Interviewer: The target is a nuclease from a Candidatus Woesearchaeota archaeon, with this sequence: MKIYLLLLLVLTSCTPSSELDGPFLVIDVIDGDTLKIDSLEKIRLSGINTPEKKECHYQESKEKLNELVSNKSIYLEKDYTNKGRYGRLLRYVHTKDQDINKFLVLNGYAKVYDKYAYDTKKYKELKELEHIARLQKLGVWTCKETIIN

The starting design is a 92-residue minibinder: MREEIKEFFKSNDSSIASKALKRLKKYFKDDPEDEKEALKLIHKILNMYINGKDYGEIKATLSQFKNPELKKLLKKFVKFLSRRRRRRRRRR

Predicted structure:
């Protein structure tokens, strides 16, 4: 994809801010796309996937989420669906001026979760950021796929 | 994707984005290294924006880029981003 198309897509895909719920404190970071807040609810970061345990870049993604949210108030923005399977809240996570879901994708700590694209409010924005991270070969984009040698 | 771009230009008549797109087409046909440098700079700008950096801080990073025409386009992009942030803050 040409870089001028990327610039255009970023300009056209900005969604209006919605109401943010919060503040909350994070009491545990379970992995790079899942955390637990002081109300004891588990938050699944909407629209992204991070490596599973034993996959390439797992620790880096988990540690980055922890760094971004520890000792800070977070704010939660609902997606179209409120809860995923097994009761986790599906949310876009923010600190005061930072969008955590977007940061993780742009910097290669997460991939966009394509399976539920239709049900993902910020899917187009996240895909544009993912494309930039992939072209820069950041983080998860340095991980080996199947090697045929 | 072409239809989405066409719809954007129809809805945003005489936009800075249309002028920026024309200039970018000229540069990227001629130099893959300029595309690589521009991508790194765009990534840096977006990171600063997502991390809440102000317009002056983001604008200063453009001094690192050598291509003056692409630098002009990125200055407009940074200005657009800063205007969008101020609107969001005023509504909160």
């Amino acid at each position: 994809m040409k870089i001028y198309l990327l610039l255009l897509l970023v300009l056209t895909s900005c969604t209006p801010s919605s109401e943010l719920d919060g503040p909350f404190l994070v009491i545990d970071v379970i992995d790079g796309d899942t955390l637990k807040i002081d109300s004891l609810e588990k938050i699944r970061l909407s629209g992204i996937n991070t490596p599973e345990k034993k996959e390439c870049h797992y620790q880096e993604s988990k540690e980055k989420l922890n760094e971004l949210v520890s000792n800070k108030s977070i704010y939660l923005e609902k997606d179209y669906t409120n809860k995923g399977r097994y009761g986790r809240l599906l949310r876009y996570v923010h600190t005061k001026d930072q969008d955590i879901n977007k940061f993780l994708v742009l910097n290669g700590y997460a991939k966009v979760y394509d399976k539920y694209a239709y049900d993902t409010k910020k899917y187009k924005e996240l895909k544009e950021l993912e494309h930039i991270a992939r072209l820069q070969k950041l983080g998860v984009w340095t991980c080996k796929e199947t090697i045929i040698n | 994707m072409r239809e989405e771009i066409k719809e954007f230009f129809k809805s945003n008549d005489s936009s800075i984005a249309s002028k920026a797109l024309k200039r970018l087409k000229k540069y990227f046909k001629d130099d893959p290294e300029d595309e690589k440098e521009a991508l790194k700079l765009i990534h840096k700008i977006l990171n600063m924006y997502i991390n809440g950096k102000d317009y002056g801080e983001i604008k200063a990073t453009l001094s690192q880029f050598k291509n003056p025409e692409l630098k002009k386009l990125l200055k407009k992009f940074v200005k657009f981003l800063s205007r969008r942030r101020r609107r969001r803050r005023r509504r909160r």

How does it sit?

Designer: Every complex here is a model, and every binding outcome a prediction drawn from it. Binder helices 1, 2 and 5 gather around the target's greasy N-terminal segment. Helix 3 lies across target F103, L106 and I132, with binder H43 and N47 hydrogen bonding to target N107. This design is our initial baseline.

Interviewer: What does A60E do? That alanine, in binder helix 4, has no steady target contact.

Designer: It is computed to be neutral. The pose shifts, but the glutamate finds no partner either, so the baseline stays.

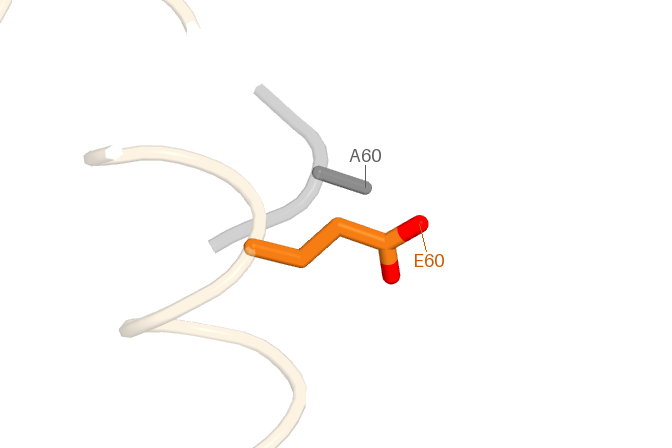
A60E, with no target residue near enough to draw; close-ups show old side chains in gray, new ones in orange and target residues in blue. The close-ups each come from a single predicted structure, whose polar contacts are dashed; some don't hold up in repeat predictions, and the text doesn't count them.

Interviewer: And L46F, where a helix 3 leucine rests on target L106?

Designer: That is computed to be unfavorable. The binder has no reliable placement, perhaps because a rigid ring fits poorly where leucine sat.

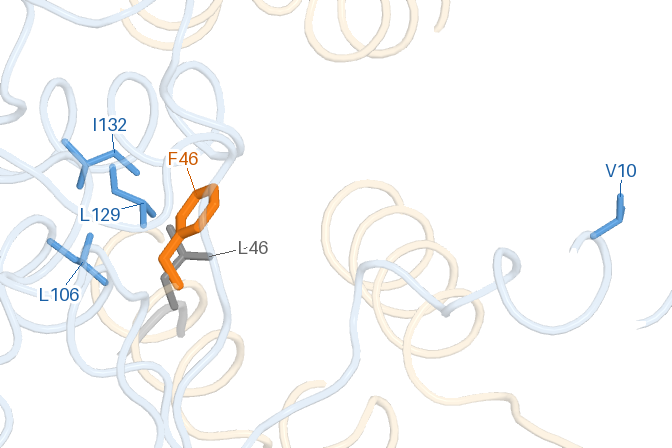
L46F with target V10, L106, L129 and I132.

Interviewer: Take H43I, R88M and R89Y together. H43 hydrogen bonds to target N107 and the L106 backbone, and touches I132 and L138. In helix 5, R88 bonds to the target T15 backbone, while R89 has no partner.

Designer: The mutant is computed to be strongly unfavorable, and its position is uncertain. Isoleucine cannot make histidine's side-chain hydrogen bonds, a plausible cause, though the other mutations may contribute.

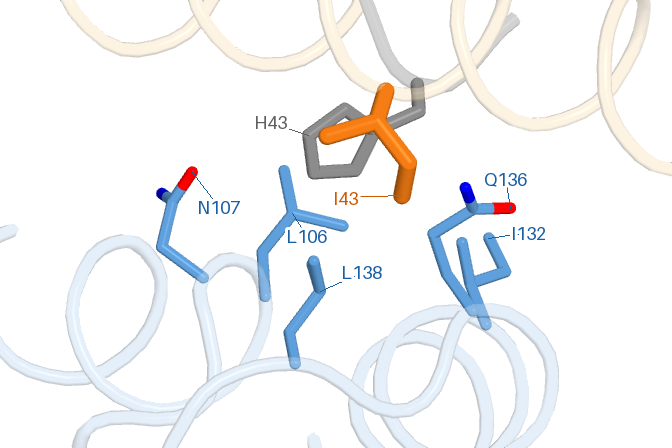
H43I with target L106, N107, I132, Q136 and L138.

Interviewer: What about I42M, at a helix 3 residue touching target I3?

Designer: Essentially no change is computed. In a shifted pose, methionine meets target I132 instead, apparently an even trade of hydrophobic partners, and binder R88 nears the like-charged target K122. We keep isoleucine.

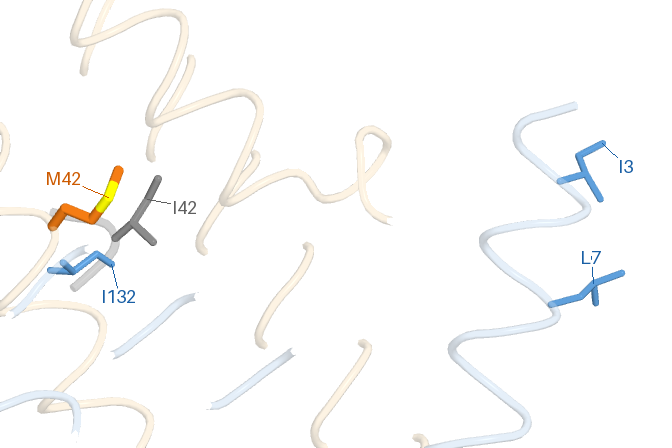
I42M with target I3, L7 and I132.

Interviewer: Suppose L46, against target L106, becomes lysine: L46K.

Designer: Lysine is computed to be strongly unfavorable, with no dependable binding mode. Burying a charge among hydrophobic residues is probably costly. Given L46F too, this spot seems selective for both shape and chemistry.

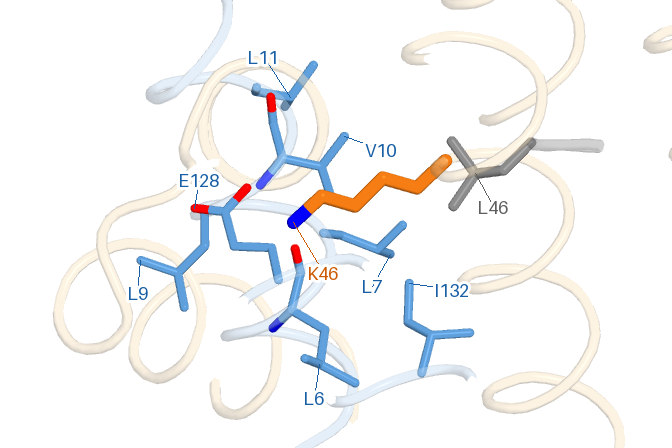
L46K laid onto the baseline pose, with target residues including L7, V10, E128 and I132.

Interviewer: How do F8W, D34G and I50V fare? F8, in helix 1, touches target L8 and T12. In helix 3, D34 is free and I50 meets target K102 and F103.

Designer: Together they are computed to be favorable, and become the baseline. The binder repositions, putting W8 against target Y123 and K124, and its tail residue R91 against target S18. V50 keeps its partners, adds target L106 and forms a backbone-to-backbone hydrogen bond with target D99. G34 touches nothing. The broader ring and smaller valine may suit this arrangement, but neither is tested alone.

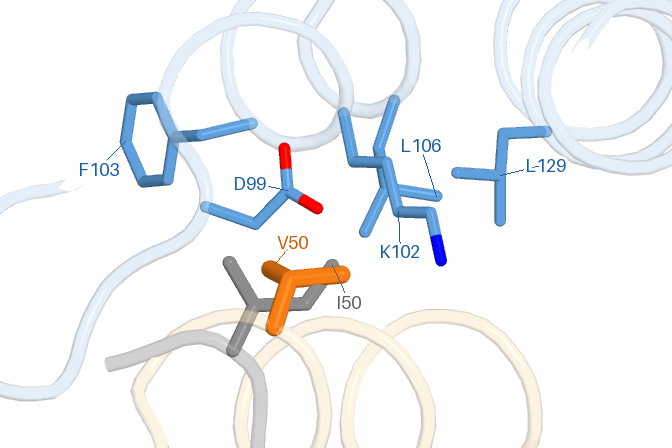
I50V with target D99, K102, F103, L106 and L129.

Interviewer: Consider N12G, L39F and R91Y. N12, in helix 1, grazes target K124. L39, in helix 3, contacts target I132, L135 and Q136. R91 lies against target S17 and hydrogen bonds to S18.

Designer: This set is computed to be unfavorable. The pose moves, G12 and Y91 make no lasting contact, and F39 loses target I132. These losses may add up, but I cannot assign the blame.

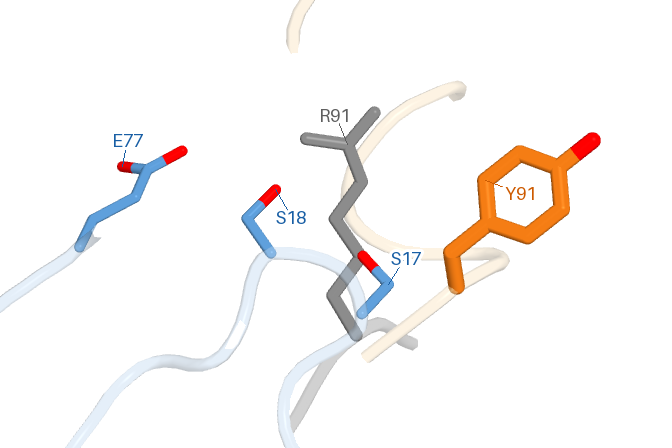
R91Y with target S17, S18 and E77.

Interviewer: What of I16A, A17I and R84V? In helix 2, I16 is free and A17 brushes target E128. R84, in helix 5, forms a salt bridge with target E125.

Designer: They are computed to be neutral overall and are not kept. A16 skims target E128, I17 settles against E128 and I132, and V84 loses the bridge. Added packing might offset that loss, or the bridge might matter little.

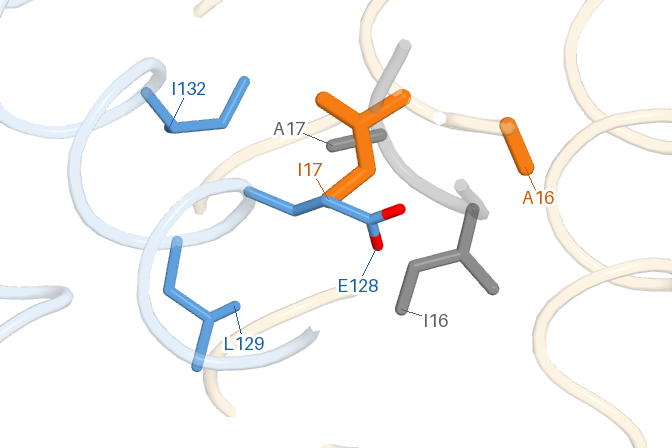
A17I and I16A with target E128, L129 and I132.

Interviewer: And L39I alone, beside target I132, L135 and Q136?

Designer: The computed result is about even, so leucine stays. The pose shifts, I39 keeps only target L135 and Q136, and binder R91 stops packing against target S18. Those lost contacts seem dispensable, so they may not explain the previous setback involving L39F.

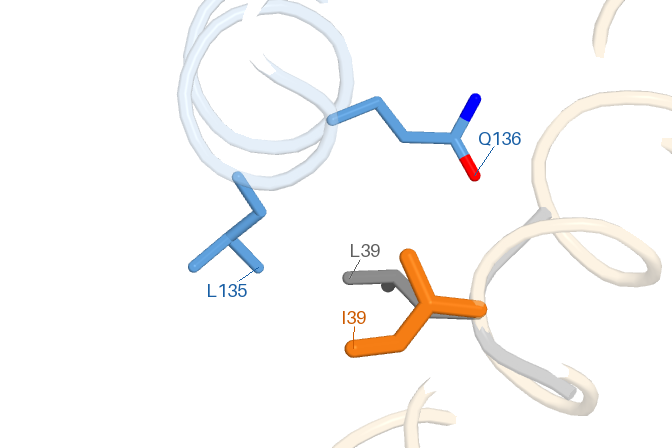
L39I with target L135 and Q136, the old binder laid onto the new pose.

Interviewer: What happens with H43Y and L46M? H43 still bonds to target L106 and N107, while L46 now nestles against target L106, L129 and I132.

Designer: The pair is computed to be strongly unfavorable, leaving no trustworthy pose. Tyrosine may be too long for histidine's bonding geometry, and methionine may fill leucine's place poorly.

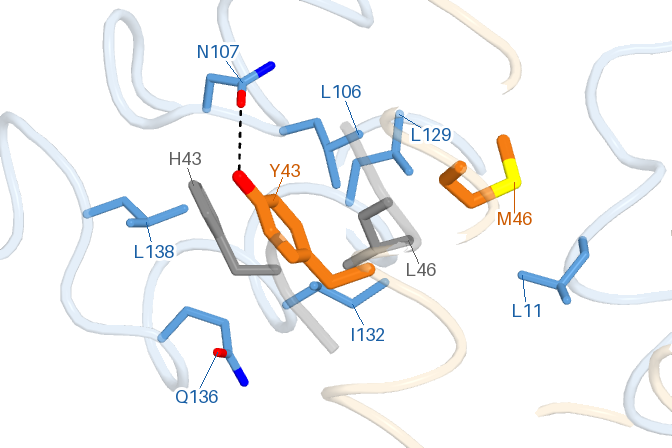
H43Y and L46M with target residues including L106, N107, L129 and I132.

Interviewer: Then H43R and L46W at those same sites, plus R92Y, where the tail brushes target K96?

Designer: A strongly unfavorable result is computed, and the docking is again uncertain. Arginine can donate hydrogen bonds, but it is long and charged, and tryptophan far outsizes leucine. Crowding is a reasonable guess.

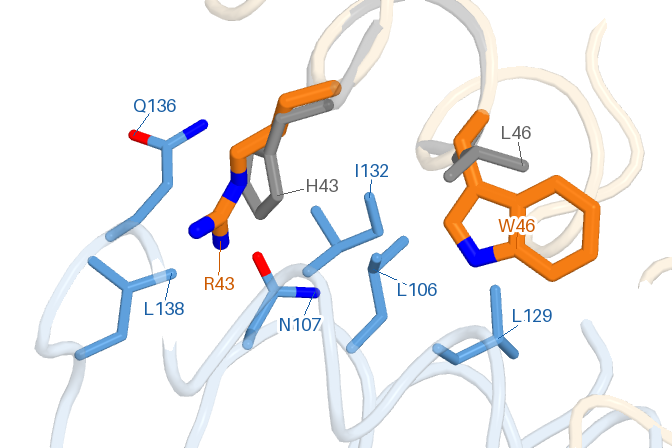
H43R and L46W laid onto the baseline pose, with target L106, N107, L129, I132, Q136 and L138.

Interviewer: How about L39V, H43Q and V50W? L39 and H43 hold the contacts we described, and V50 sits by target D99, K102, F103 and L106.

Designer: These are computed to be strongly unfavorable, with no clear placement. Glutamine may not reproduce histidine's fit, and tryptophan could push the backbone away from target D99. The effects cannot be separated.

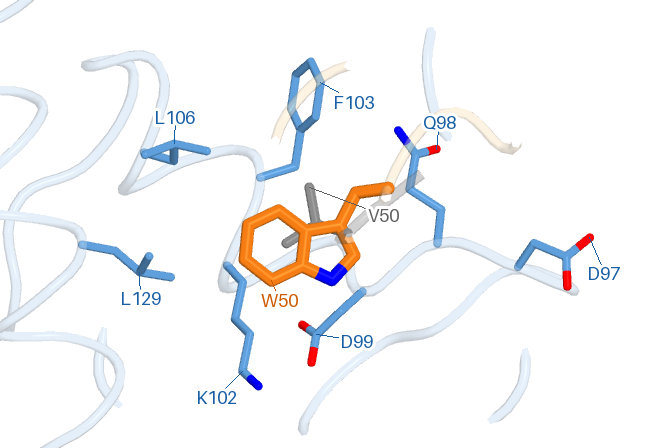
V50W with target residues including D99, K102, F103 and L106.

Interviewer: Take N47M, R88Q and R91S. N47 touches target L106 and bonds to N107. R88 pairs with target E77 but lies near the positive K102 and K122. R91 contacts target S17 and S18.

Designer: This mutant is computed to be favorable and takes over as the baseline. In an adjusted pose, M47 lies on target F103 and L106, Q88 hydrogen bonds to target E125, and S91 is free. Binder I16 gains a backbone bond to target E128 and binder I42 reaches target I132, while H43 leaves target L138. Covering a hydrophobic patch and easing charge repulsion could both help.

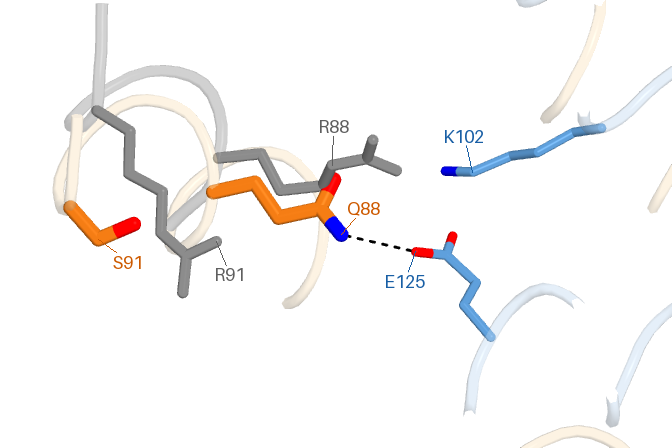
R88Q and R91S with target K102 and E125, the old binder laid onto the new pose.

Interviewer: What about S15I, Y49F and G52S? Loop residue S15 grazes target E128, Y49 in helix 3 hydrogen bonds to target E125, and loop residue G52 bonds backbone to backbone with target D97.

Designer: The combination is computed to be strongly unfavorable. The binder shifts, I15 and F49 lose contact, and S52 only brushes target D97. Phenylalanine lacks the bonding hydroxyl, and serine may resist a turn that glycine allows. Either could matter.

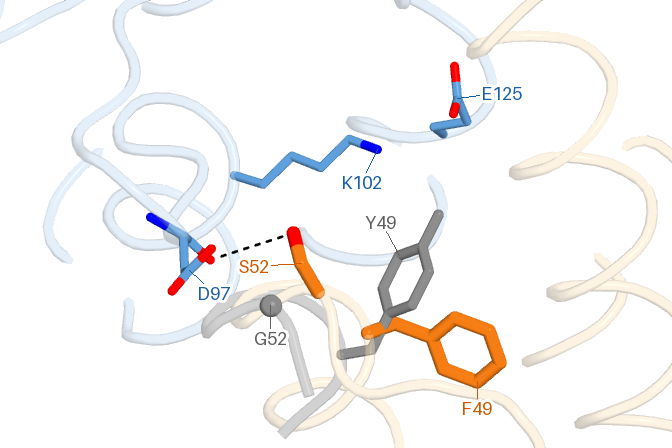
G52S and Y49F with target D97, K102 and E125.

Interviewer: And A17R, L21F and N51M? A17 touches target E128 and bonds to it through the backbone. L21, also in helix 2, skims target L135, and N51 in helix 3 hydrogen bonds to target Q98.

Designer: They are computed to be strongly unfavorable, despite new contacts. In a changed pose, R17 touches target K124 and forms a salt bridge with E128, F21 meets target H131, and M47 reaches target N107. But M51 only grazes target D97 and Q98, the backbone bonds from binder 16 and 17 vanish, and R84 stops packing against target E125. The lost hydrogen bonds may outweigh the gains.

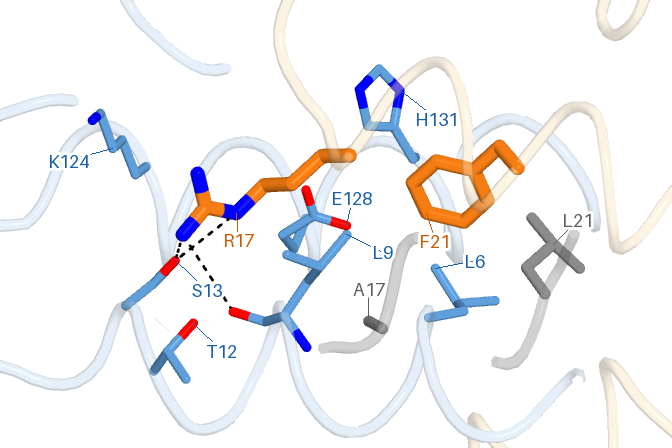
A17R and L21F with target residues including K124, E128 and H131, the old binder laid onto the new pose.

Interviewer: What do G56D and V78A do? They sit in helices 4 and 5, without steady target contacts.

Designer: The pair is computed to be favorable and joins the baseline. Neither new residue engages the target, so contacts don't explain it. An effect on the binder's own fold is possible.

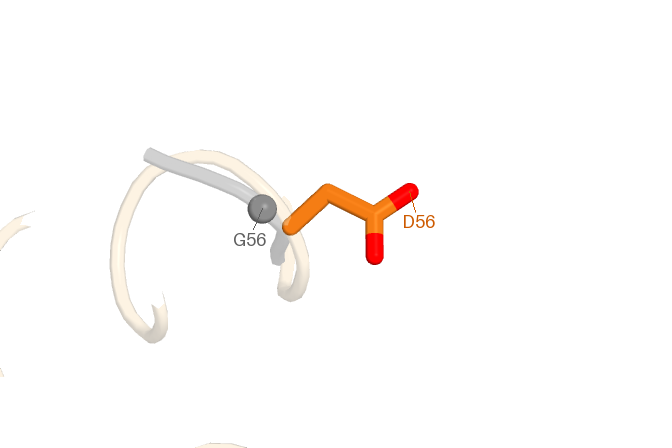
G56D, with no target residue near enough to draw.

Interviewer: And D31S, in a binder loop with no target partner?

Designer: It is computed to be favorable, and we keep it. S31 stays free, but binder F9 gains target K127, H43 loses target I132, and R92 leaves both its salt bridge with target E77 and the like-charged K122. Any benefit seems indirect, with no clear cause.

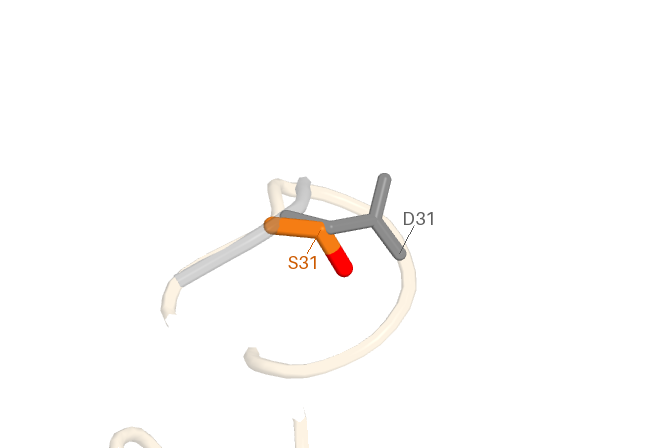
D31S, with no target residue near enough to draw.

Interviewer: Which design comes out best?

Designer: The one carrying F8W, D31S, D34G, N47M, I50V, G56D, V78A, R88Q and R91S. It is computed to be far more favorable than the start, with a confidently modeled interface that no longer involves the target's N-terminal segment.

Its sequence is: MREEIKEWFKSNDSSIASKALKRLKKYFKDSPEGEKEALKLIHKILMMYVNGKDYDEIKATLSQFKNPELKKLLKKFAKFLSRRRRRQRRSR

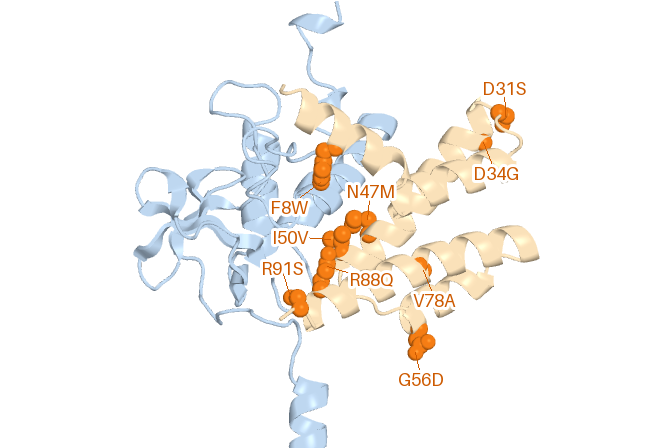
The final complex, with the target in pale blue, the binder in pale orange and side chains that differ from the start as orange spheres.

Interviewer: So what does this target want from a binder?

Designer: The predictions favor a helix 3 that lays moderately sized hydrophobic side chains, L39, I42, L46, M47 and V50, across target F103, L106, L129, I132 and L135, with H43 bonding to target N107. They also favor aromatics at binder 8 and 9 against target Y123. Around this core, binder S15, Y49, Q88 and the backbone at 16 and 17 bond to target E125 and E128, while binder 50 to 52 bond to the target's D97 to D99 loop. Most of these preferences rest on grouped mutations or modeled contacts alone.

The clearest thing to avoid is phenylalanine or lysine at binder 46. Every mutant replacing H43 also fares badly, though always with other mutations present. And the predictions warn against giving up the surrounding hydrogen bonds for added bulk or a new salt bridge.